The target is the RNase III domain of Ribonuclease 3 from Leifsonia xyli subsp. xyli: RSALLEKLGVDIDPELLELALTHRSYAYENGGIPNNERLEFLGDSILGQAVTVKLFRENPGLDEGELAKRRASLVSSVALAEVARGIGLGEYLLLGRGENQSGGREKASILADTVEAVIGAVYLDAG

The starting binder is an antibody Fv: VH: QVQLVQSGAEVKKPGASVKVSCKASGYRIRSLPINWVRQATGQGLEWMGWMLPITYQLGYAQKFQGRVTMTRNTSISTAYMELSSLRSEDTAVYYCARARLLDREDSSYAMDVWGQGTTVTVSS VL: QSVLTQPPSVSAAPGQKVTISCSGSSSNIGRFGVYWYQQLPGTAPKLLIYSNNKRPSGIPDRFSGSKSGTSATLGITGLQTGDEADYYCGTGDSREPGGVVFGGGTKLTVL

This is the structural model for those sequences.
Amino acid sequence: RSALLEKLGVDIDPELLELALTHRSYAYENGGIPNNERLEFLGDSILGQAVTVKLFRENPGLDEGELAKRRASLVSSVALAEVARGIGLGEYLLLGRGENQSGGREKASILADTVEAVIGAVYLDAG
Amino acid sequence: QVQLVQSGAEVKKPGASVKVSCKASGYRIRSLPINWVRQATGQGLEWMGWMLPITYQLGYAQKFQGRVTMTRNTSISTAYMELSSLRSEDTAVYYCARARLLDREDSSYAMDVWGQGTTVTVSS
Amino acid sequence: QSVLTQPPSVSAAPGQKVTISCSGSSSNIGRFGVYWYQQLPGTAPKLLIYSNNKRPSGIPDRFSGSKSGTSATLGITGLQTGDEADYYCGTGDSREPGGVVFGGGTKLTVL
């Protein structure tokens, strides 16, 4: 997990990072322990805001429709899954056995959701 | 060292409510779940619920659903458990306990630090 | 009454060995890691064993745990008078998601 912190370039509470890596399938199979879905919900908004501000500032000639198209592309599951793959995020996931056996560590939707959960965790840790 | 320090003993009448506090020292109540467990005199341990302070996630034991409320104030590193509509059967020692995932393989979210307990007596 | 079944009491002489059993089902011990708690008289429980057989820092190796099927066992060797306590097994249960179920407790007396 220290290796993941180095790849992310952030210093956050290890327990909060652990929560961000906990998929609902793991939580369900382990008695309904805490999972990352609320962090994902938060992180989705934080990411959307950051990307929106960057697009706005860097593209003064684009109208709202073009800005929205670019934002959607940048925060898509495909885009976020590629970020996750680039840092090897899948190997750190806590997945239920069934989800793991069906290739969950490589699933774009799970990887993308986990990126958002990590963003939510970093935001909460920063305070 | 890491400690959970609970509020003092309470005596209540049937139908009243009690709110027990649990303050951390040596760490901050934040990213680890706080569980509440009670123990009637000469009896075993009974799990009441958990609450994860930083995300507001919680789960109450079905037996206590509707009567228990778990809250927190992270700025003073304190968790709370409130039990309403008290009955004589609620007379017990109430513990808070911090849980951690100590083994990723078999999901031992074990309660590794316990408060000293708060005695609640419900009598007419 | 308790979801997990423990003997109500066990006893042995100082220096001896004792085992405490904990019997459950496929919905609890059969699925989840087992932990054991020691409760000395007048004190809060203390984590003794987690993940069936692992000891937290500070717990001496004369305390051991094991699990087979839907049963778990706490072993204590080199008994000391300071080991007189109540011992509880605990684990998750699929019938109450997020919850913890406990055994009824076993009172250890060191003769």

The site includes an acidic patch (target Asp13, Glu15, Glu18 and Asp125), nearby leucines, and a stretch from target Tyr26 through the loop bearing Ile33 and Pro34 to Arg38. Numbering is sequential along each chain and follows no antibody scheme. All structures and binding outcomes here are computed rather than measured. Each candidate is compared with the template, the best design so far.

## Heavy-chain P33N

Suppose heavy-chain P33N is introduced: what happens to binding? It is predicted to weaken. Proline rests against target Pro34, whereas the asparagine candidate has no reliable pose. A polar side chain may be a poor substitute for that ring-to-ring contact.

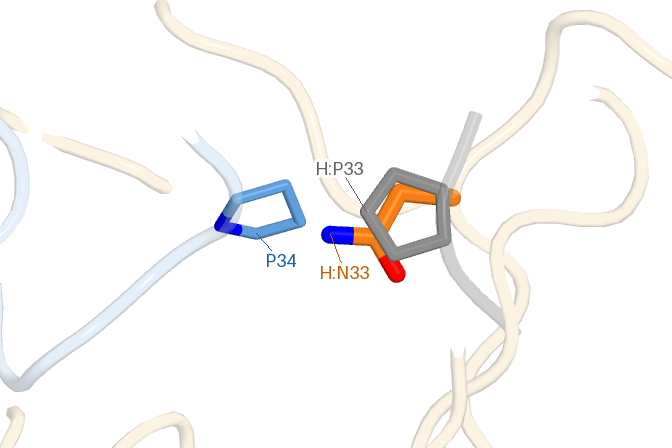
Heavy-chain P33N beside target Pro34, with the old side chain gray, the new one orange and the target blue. Throughout, dashed lines are the polar contacts of just the one model drawn; the text follows the consensus of the predictions, so the two can differ.

## Heavy-chain R104T

Does heavy-chain R104T strengthen binding? No, predicted binding gets weaker. Although close to the positive target Arg1, the arginine forms a salt bridge with target Glu18, packs against Arg1 and Leu94, and hydrogen-bonds with Tyr26 and the Tyr92 backbone. Threonine lacks its charge and reach, and no dependable complex emerges.

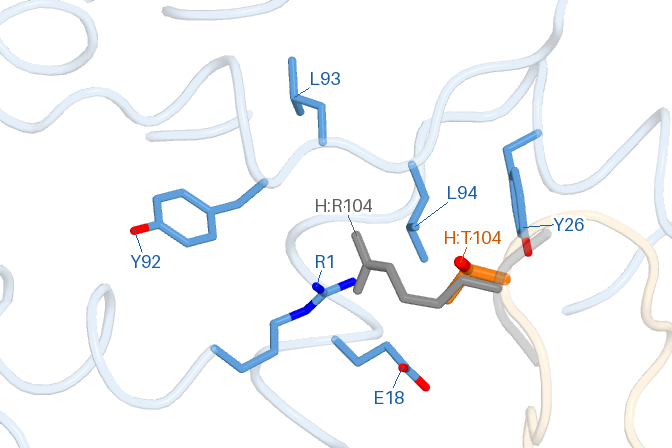
Heavy-chain R104T among target Arg1, Glu18, Tyr26, Tyr92 and Leu94.

## Heavy-chain S31K

Would the heavy-chain S31K candidate bind better or worse than the template? Worse, by prediction. Serine hydrogen-bonds to target Asp13 and fits against Glu15 and Leu16. Lysine might seem suited to these acids, but the pose becomes uncertain, perhaps for lack of room.

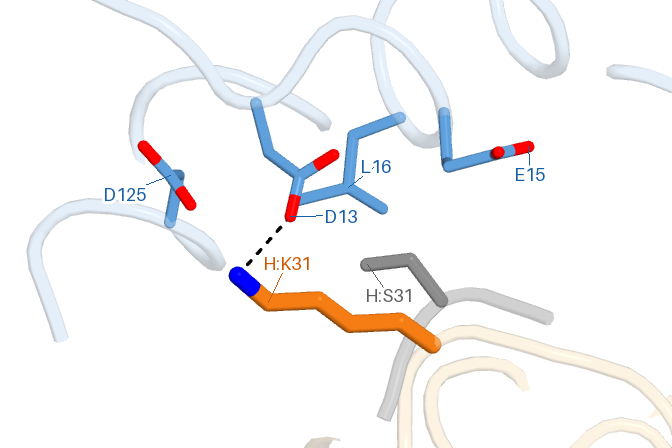
Heavy-chain S31K with target Asp13, Glu15, Leu16 and Asp125.

## Heavy-chain R104S

What happens if heavy-chain R104S is introduced? Binding is expected to weaken. Serine cannot reproduce the salt bridge to target Glu18, and the binder has no clear placement. As with threonine, a short polar group seems unable to replace arginine.

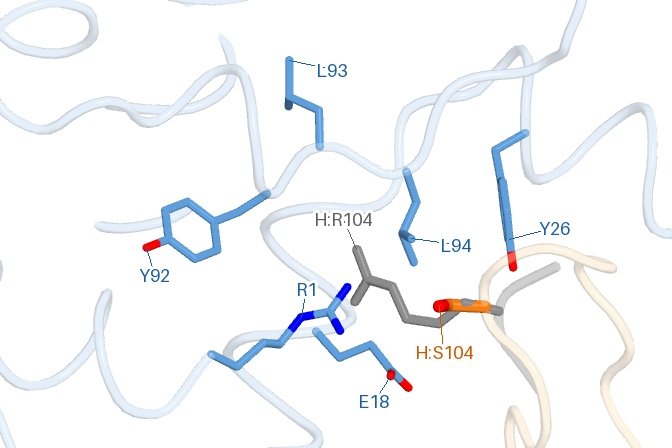
Heavy-chain R104S among target Arg1, Glu18, Tyr26, Tyr92 and Leu94.

## Heavy-chain S31D

Does heavy-chain S31D tighten binding? No, modelled binding weakens, with no trustworthy pose. Aspartate would put a negative charge where serine meets target Asp13 and Glu15. Since lysine also loses, this position probably needs something small and neutral.

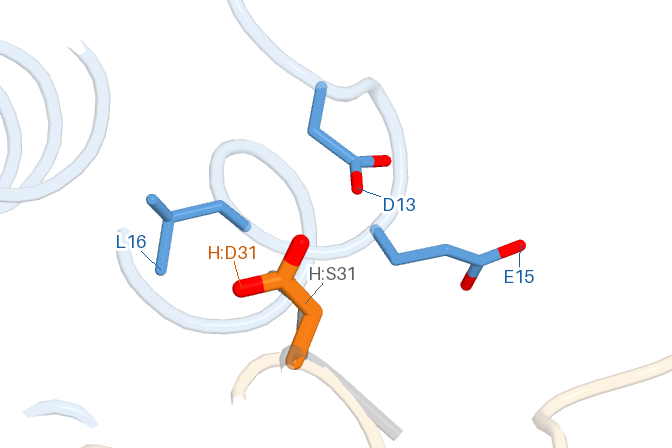
Heavy-chain S31D with target Asp13, Glu15 and Leu16.

## Heavy-chain D106T

Would heavy-chain D106T bind better or worse? Neither: the prediction is about the same. Both residues merely graze target Asn30, and heavy-chain Arg104 loses its packing against target Arg1 at no evident cost. The template keeps aspartate.

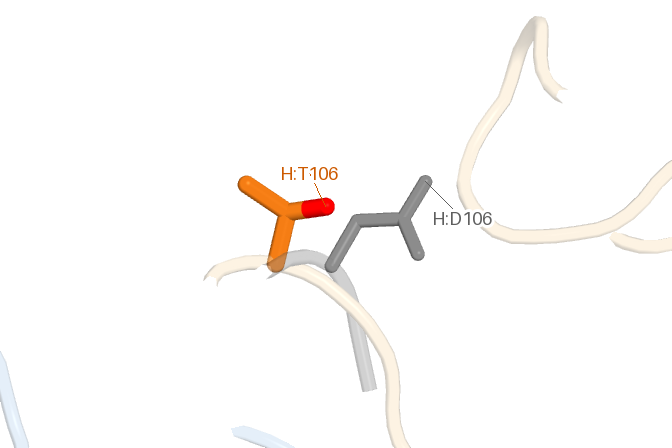
Heavy-chain D106T, with no target residue near enough to draw.

## Heavy-chain L52W

Suppose the binder carries heavy-chain L52W: how does binding respond? It is predicted to weaken. Leucine lies against target Leu19 and Pro34, while tryptophan yields no convincing pose. Its double ring is also hydrophobic, but may be too bulky here.

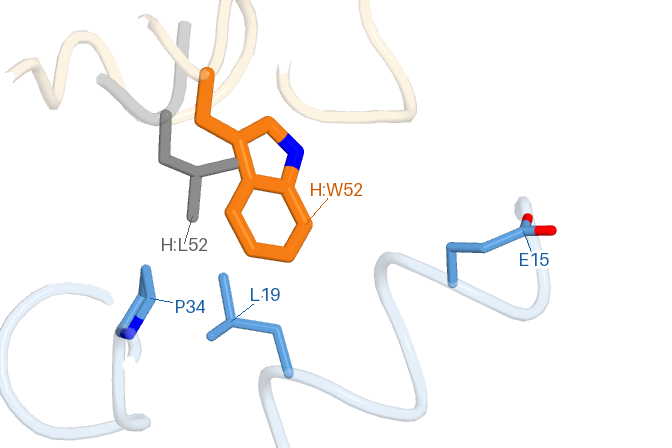
Heavy-chain L52W with target Glu15, Leu19 and Pro34.

## Heavy-chain Y109I

Does heavy-chain Y109I strengthen binding? No, computed binding gets weaker. Tyrosine covers target Ile33 and Pro34, and the isoleucine candidate cannot be placed reliably. A broad, flat ring may suit this loop better than a branched side chain.

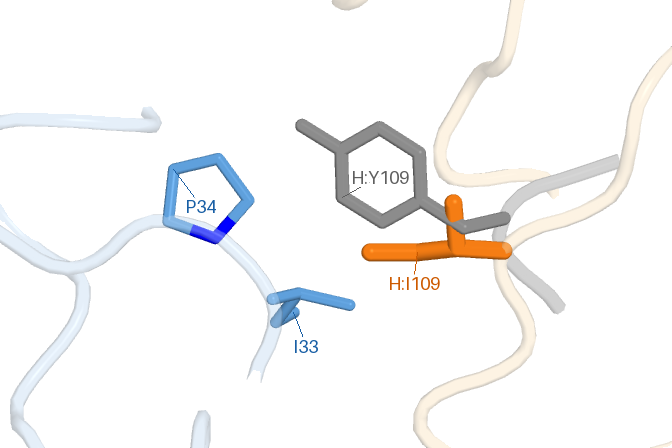
Heavy-chain Y109I beside target Ile33 and Pro34.

## Heavy-chain L52I

Would heavy-chain L52I bind better or worse than the template? About the same, as modelled. Isoleucine preserves leucine's contacts with target Leu19 and Pro34, while heavy-chain Arg30 loses a hydrogen bond to the target Leu124 backbone. The template is unchanged.

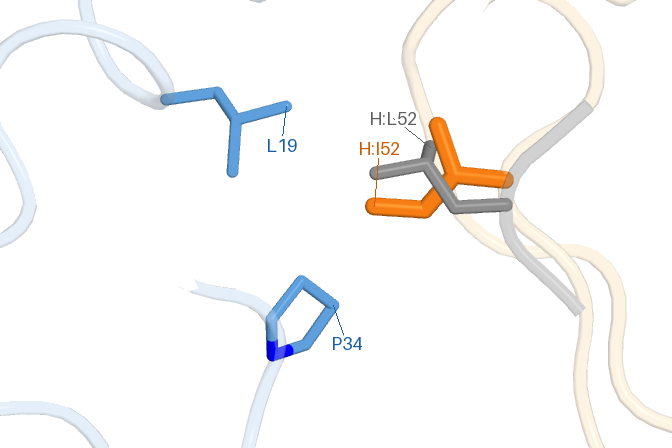
Heavy-chain L52I with target Leu19 and Pro34.

## Heavy-chain D103E

What would heavy-chain D103E do to binding? Little change is predicted. Either acid only brushes target Tyr26. Heavy-chain Arg104 loses both its packing and its like-charge encounter with target Arg1, effects that may offset each other. The mutation is not kept.

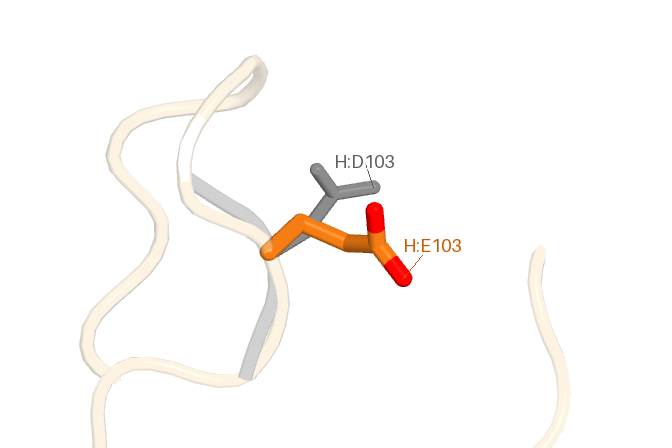
Heavy-chain D103E, with no target residue within drawing range.

## Heavy-chain R100D

Does heavy-chain R100D improve binding? No, binding is expected to weaken. Arginine forms a salt bridge with target Glu15, and aspartate leaves the pose unresolved. Reversing the charge plausibly turns attraction into repulsion.

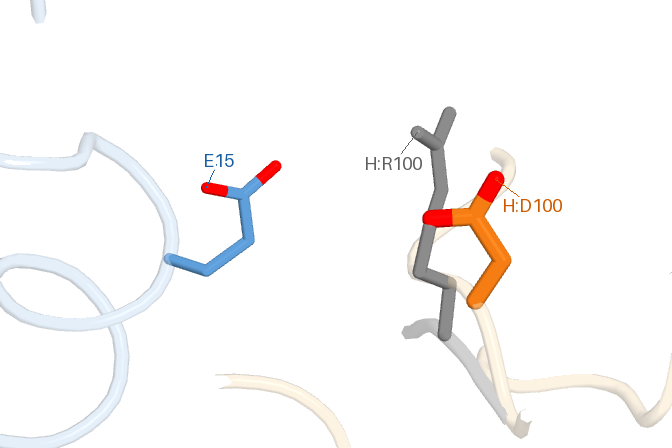
Heavy-chain R100D beside target Glu15.

## Light-chain F32Y

Would light-chain F32Y bind better or worse? Neither, according to the prediction. Phenylalanine sits against target Asn30 and Gly31, and tyrosine also reaches Glu29. The added contact brings no clear benefit, so phenylalanine stays.

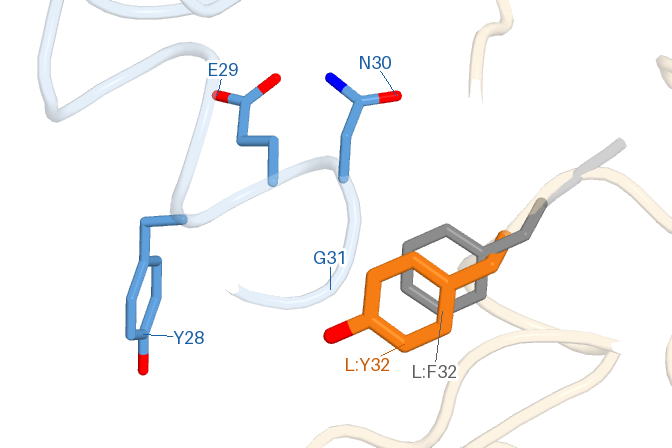
Light-chain F32Y with target Tyr28, Glu29, Asn30 and Gly31.

## Heavy-chain Q57D

Suppose heavy-chain Q57D is introduced: what happens to binding? It is predicted to improve, and this candidate becomes the template. Glutamine hydrogen-bonds to the target Asn35 backbone and leans on target Arg38. Aspartate gives up that hydrogen bond but keeps the packing and adds a salt bridge to Arg38.

Elsewhere, heavy-chain Ser31 gains packing against target Asp13, while heavy-chain Arg30, Leu52 and Thr55 lose contacts with target Leu124, Leu19 and Leu39, respectively. The new charge pair seems to outweigh those losses.

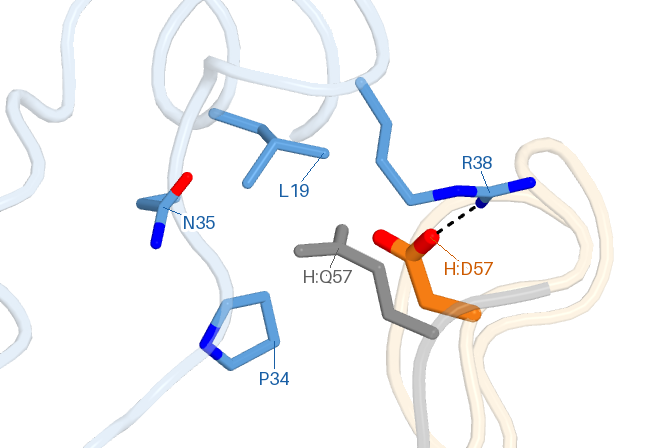
Heavy-chain Q57D with target Leu19, Pro34, Asn35 and Arg38.

## Heavy-chain Y56G

Does heavy-chain Y56G strengthen binding? No, predicted binding weakens, so tyrosine stays. It only skims target Arg38, and glycine makes no lasting contact, yet heavy-chain Arg30 loses its salt bridge to target Asp13. The effect may be indirect, with glycine loosening the binding loops.

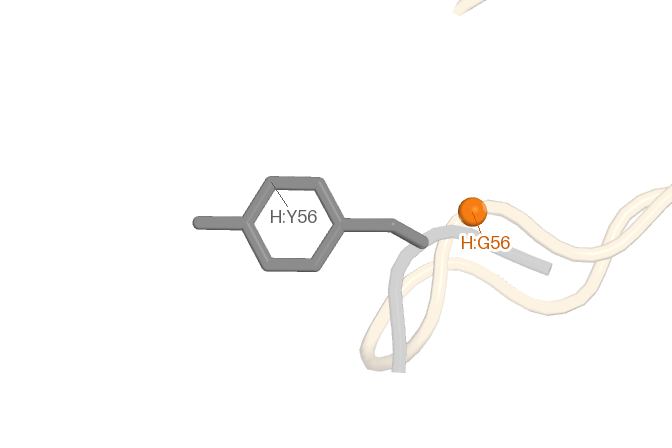
Heavy-chain Y56G, with no target residue close enough to show.

## Heavy-chain S107G

Would heavy-chain S107G bind better or worse than the template? Better, by prediction, and the mutation is carried forward. In this template, serine only grazes target Tyr26 and Asn30. Glycine grazes those and Ile33, while heavy-chain Leu52 loses its packing against target Pro34. These contacts do not explain the gain.

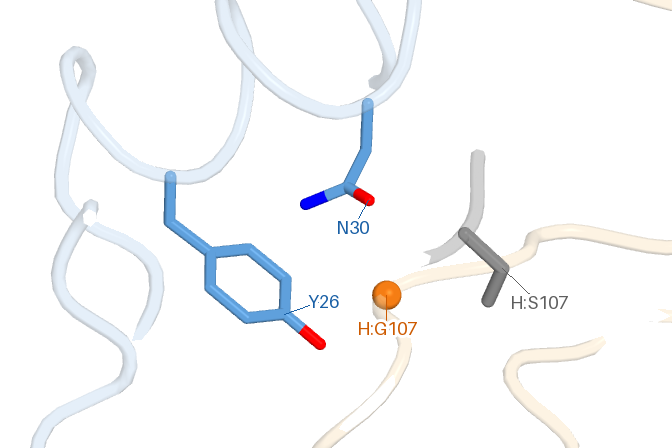
Heavy-chain S107G near target Tyr26 and Asn30, with the old binder laid onto the new pose.

## Heavy-chain L101H

What happens if heavy-chain L101H is added? Modelled binding hardly changes. Leucine's packing against target Glu18 gives way to histidine's hydrogen bonds with Glu18 and Tyr26. Heavy-chain Leu52 regains target Pro34 and the heavy-chain Gly107 backbone bonds to target Asn30, but heavy-chain Arg104 loses its bond to target Tyr92. The trade appears even, and leucine stays.

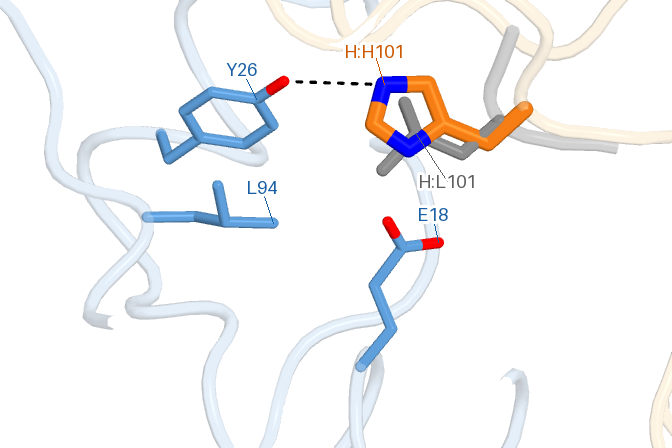
Heavy-chain L101H with target Glu18, Tyr26 and Leu94.

## Heavy-chain L52I in a different setting

Does heavy-chain L52I strengthen binding with Q57D and S107G present? Yes, predicted binding strengthens, and the mutation is kept. Leucine now scarcely reaches target Leu19 and Pro34, whereas isoleucine packs against Pro34. Heavy-chain Asp57 loses packing with target Arg38 but keeps the salt bridge, and heavy-chain Arg104 loses its bond to target Tyr92. Isoleucine may help here by restoring a contact that leucine still supplies in the starting design.

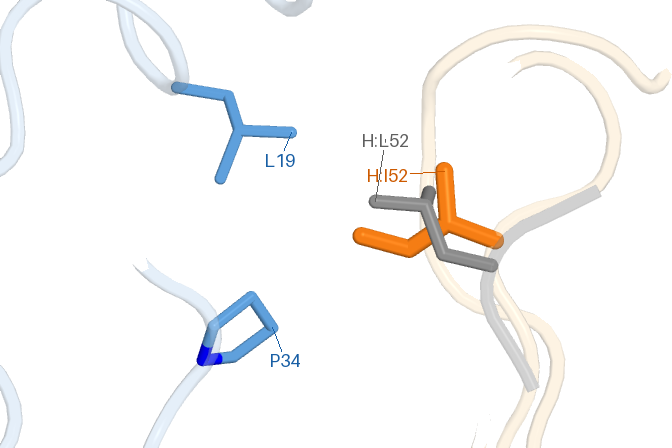
Heavy-chain L52I beside target Leu19 and Pro34.

## What this target wants

The best design carries heavy-chain L52I, Q57D and S107G. It ranks far above the start in predicted binding, and its modelled interface is moderately confident.

Its sequence is: VH: QVQLVQSGAEVKKPGASVKVSCKASGYRIRSLPINWVRQATGQGLEWMGWMIPITYDLGYAQKFQGRVTMTRNTSISTAYMELSSLRSEDTAVYYCARARLLDREDGSYAMDVWGQGTTVTVSS VL: QSVLTQPPSVSAAPGQKVTISCSGSSSNIGRFGVYWYQQLPGTAPKLLIYSNNKRPSGIPDRFSGSKSGTSATLGITGLQTGDEADYYCGTGDSREPGGVVFGGGTKLTVL

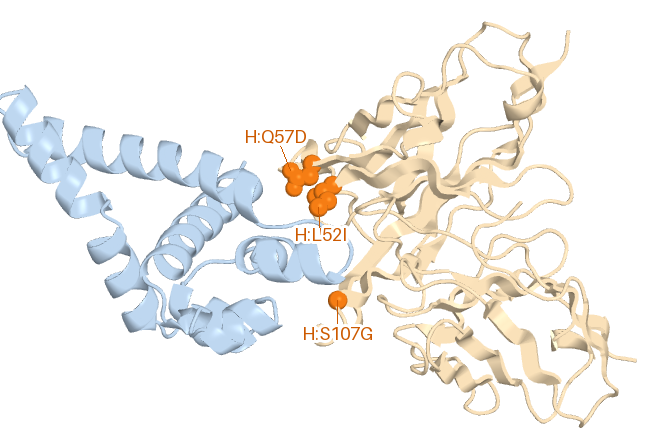
The whole final complex, with the target pale blue, the binder pale orange and the mutated side chains as orange spheres.

The predictions favor matching charges locally. Heavy-chain Arg100 and Arg104 face target Glu15 and Glu18, and heavy-chain Asp57 faces target Arg38. Heavy-chain Arg30 pairs with target Asp13 and Asp125, though no candidate tests it directly.

Around target Ile33 and Pro34, they favor well-fitted nonpolar surfaces: proline at heavy-chain position 33, an aromatic ring at 109 and a medium-sized aliphatic residue at 52, where isoleucine leads once the other two mutations are present. They also prefer a small, neutral serine at heavy-chain 31, tyrosine over glycine at 56, and glycine over serine at 107. The mutations tried at heavy-chain 101, 103 and 106 and light-chain 32 make little difference.

In the heavy chain, the predictions argue against either charge at 31, asparagine at 33, tryptophan's bulk at 52, an acid at 100, short side chains at 104 and loss of the ring at 56 or 109.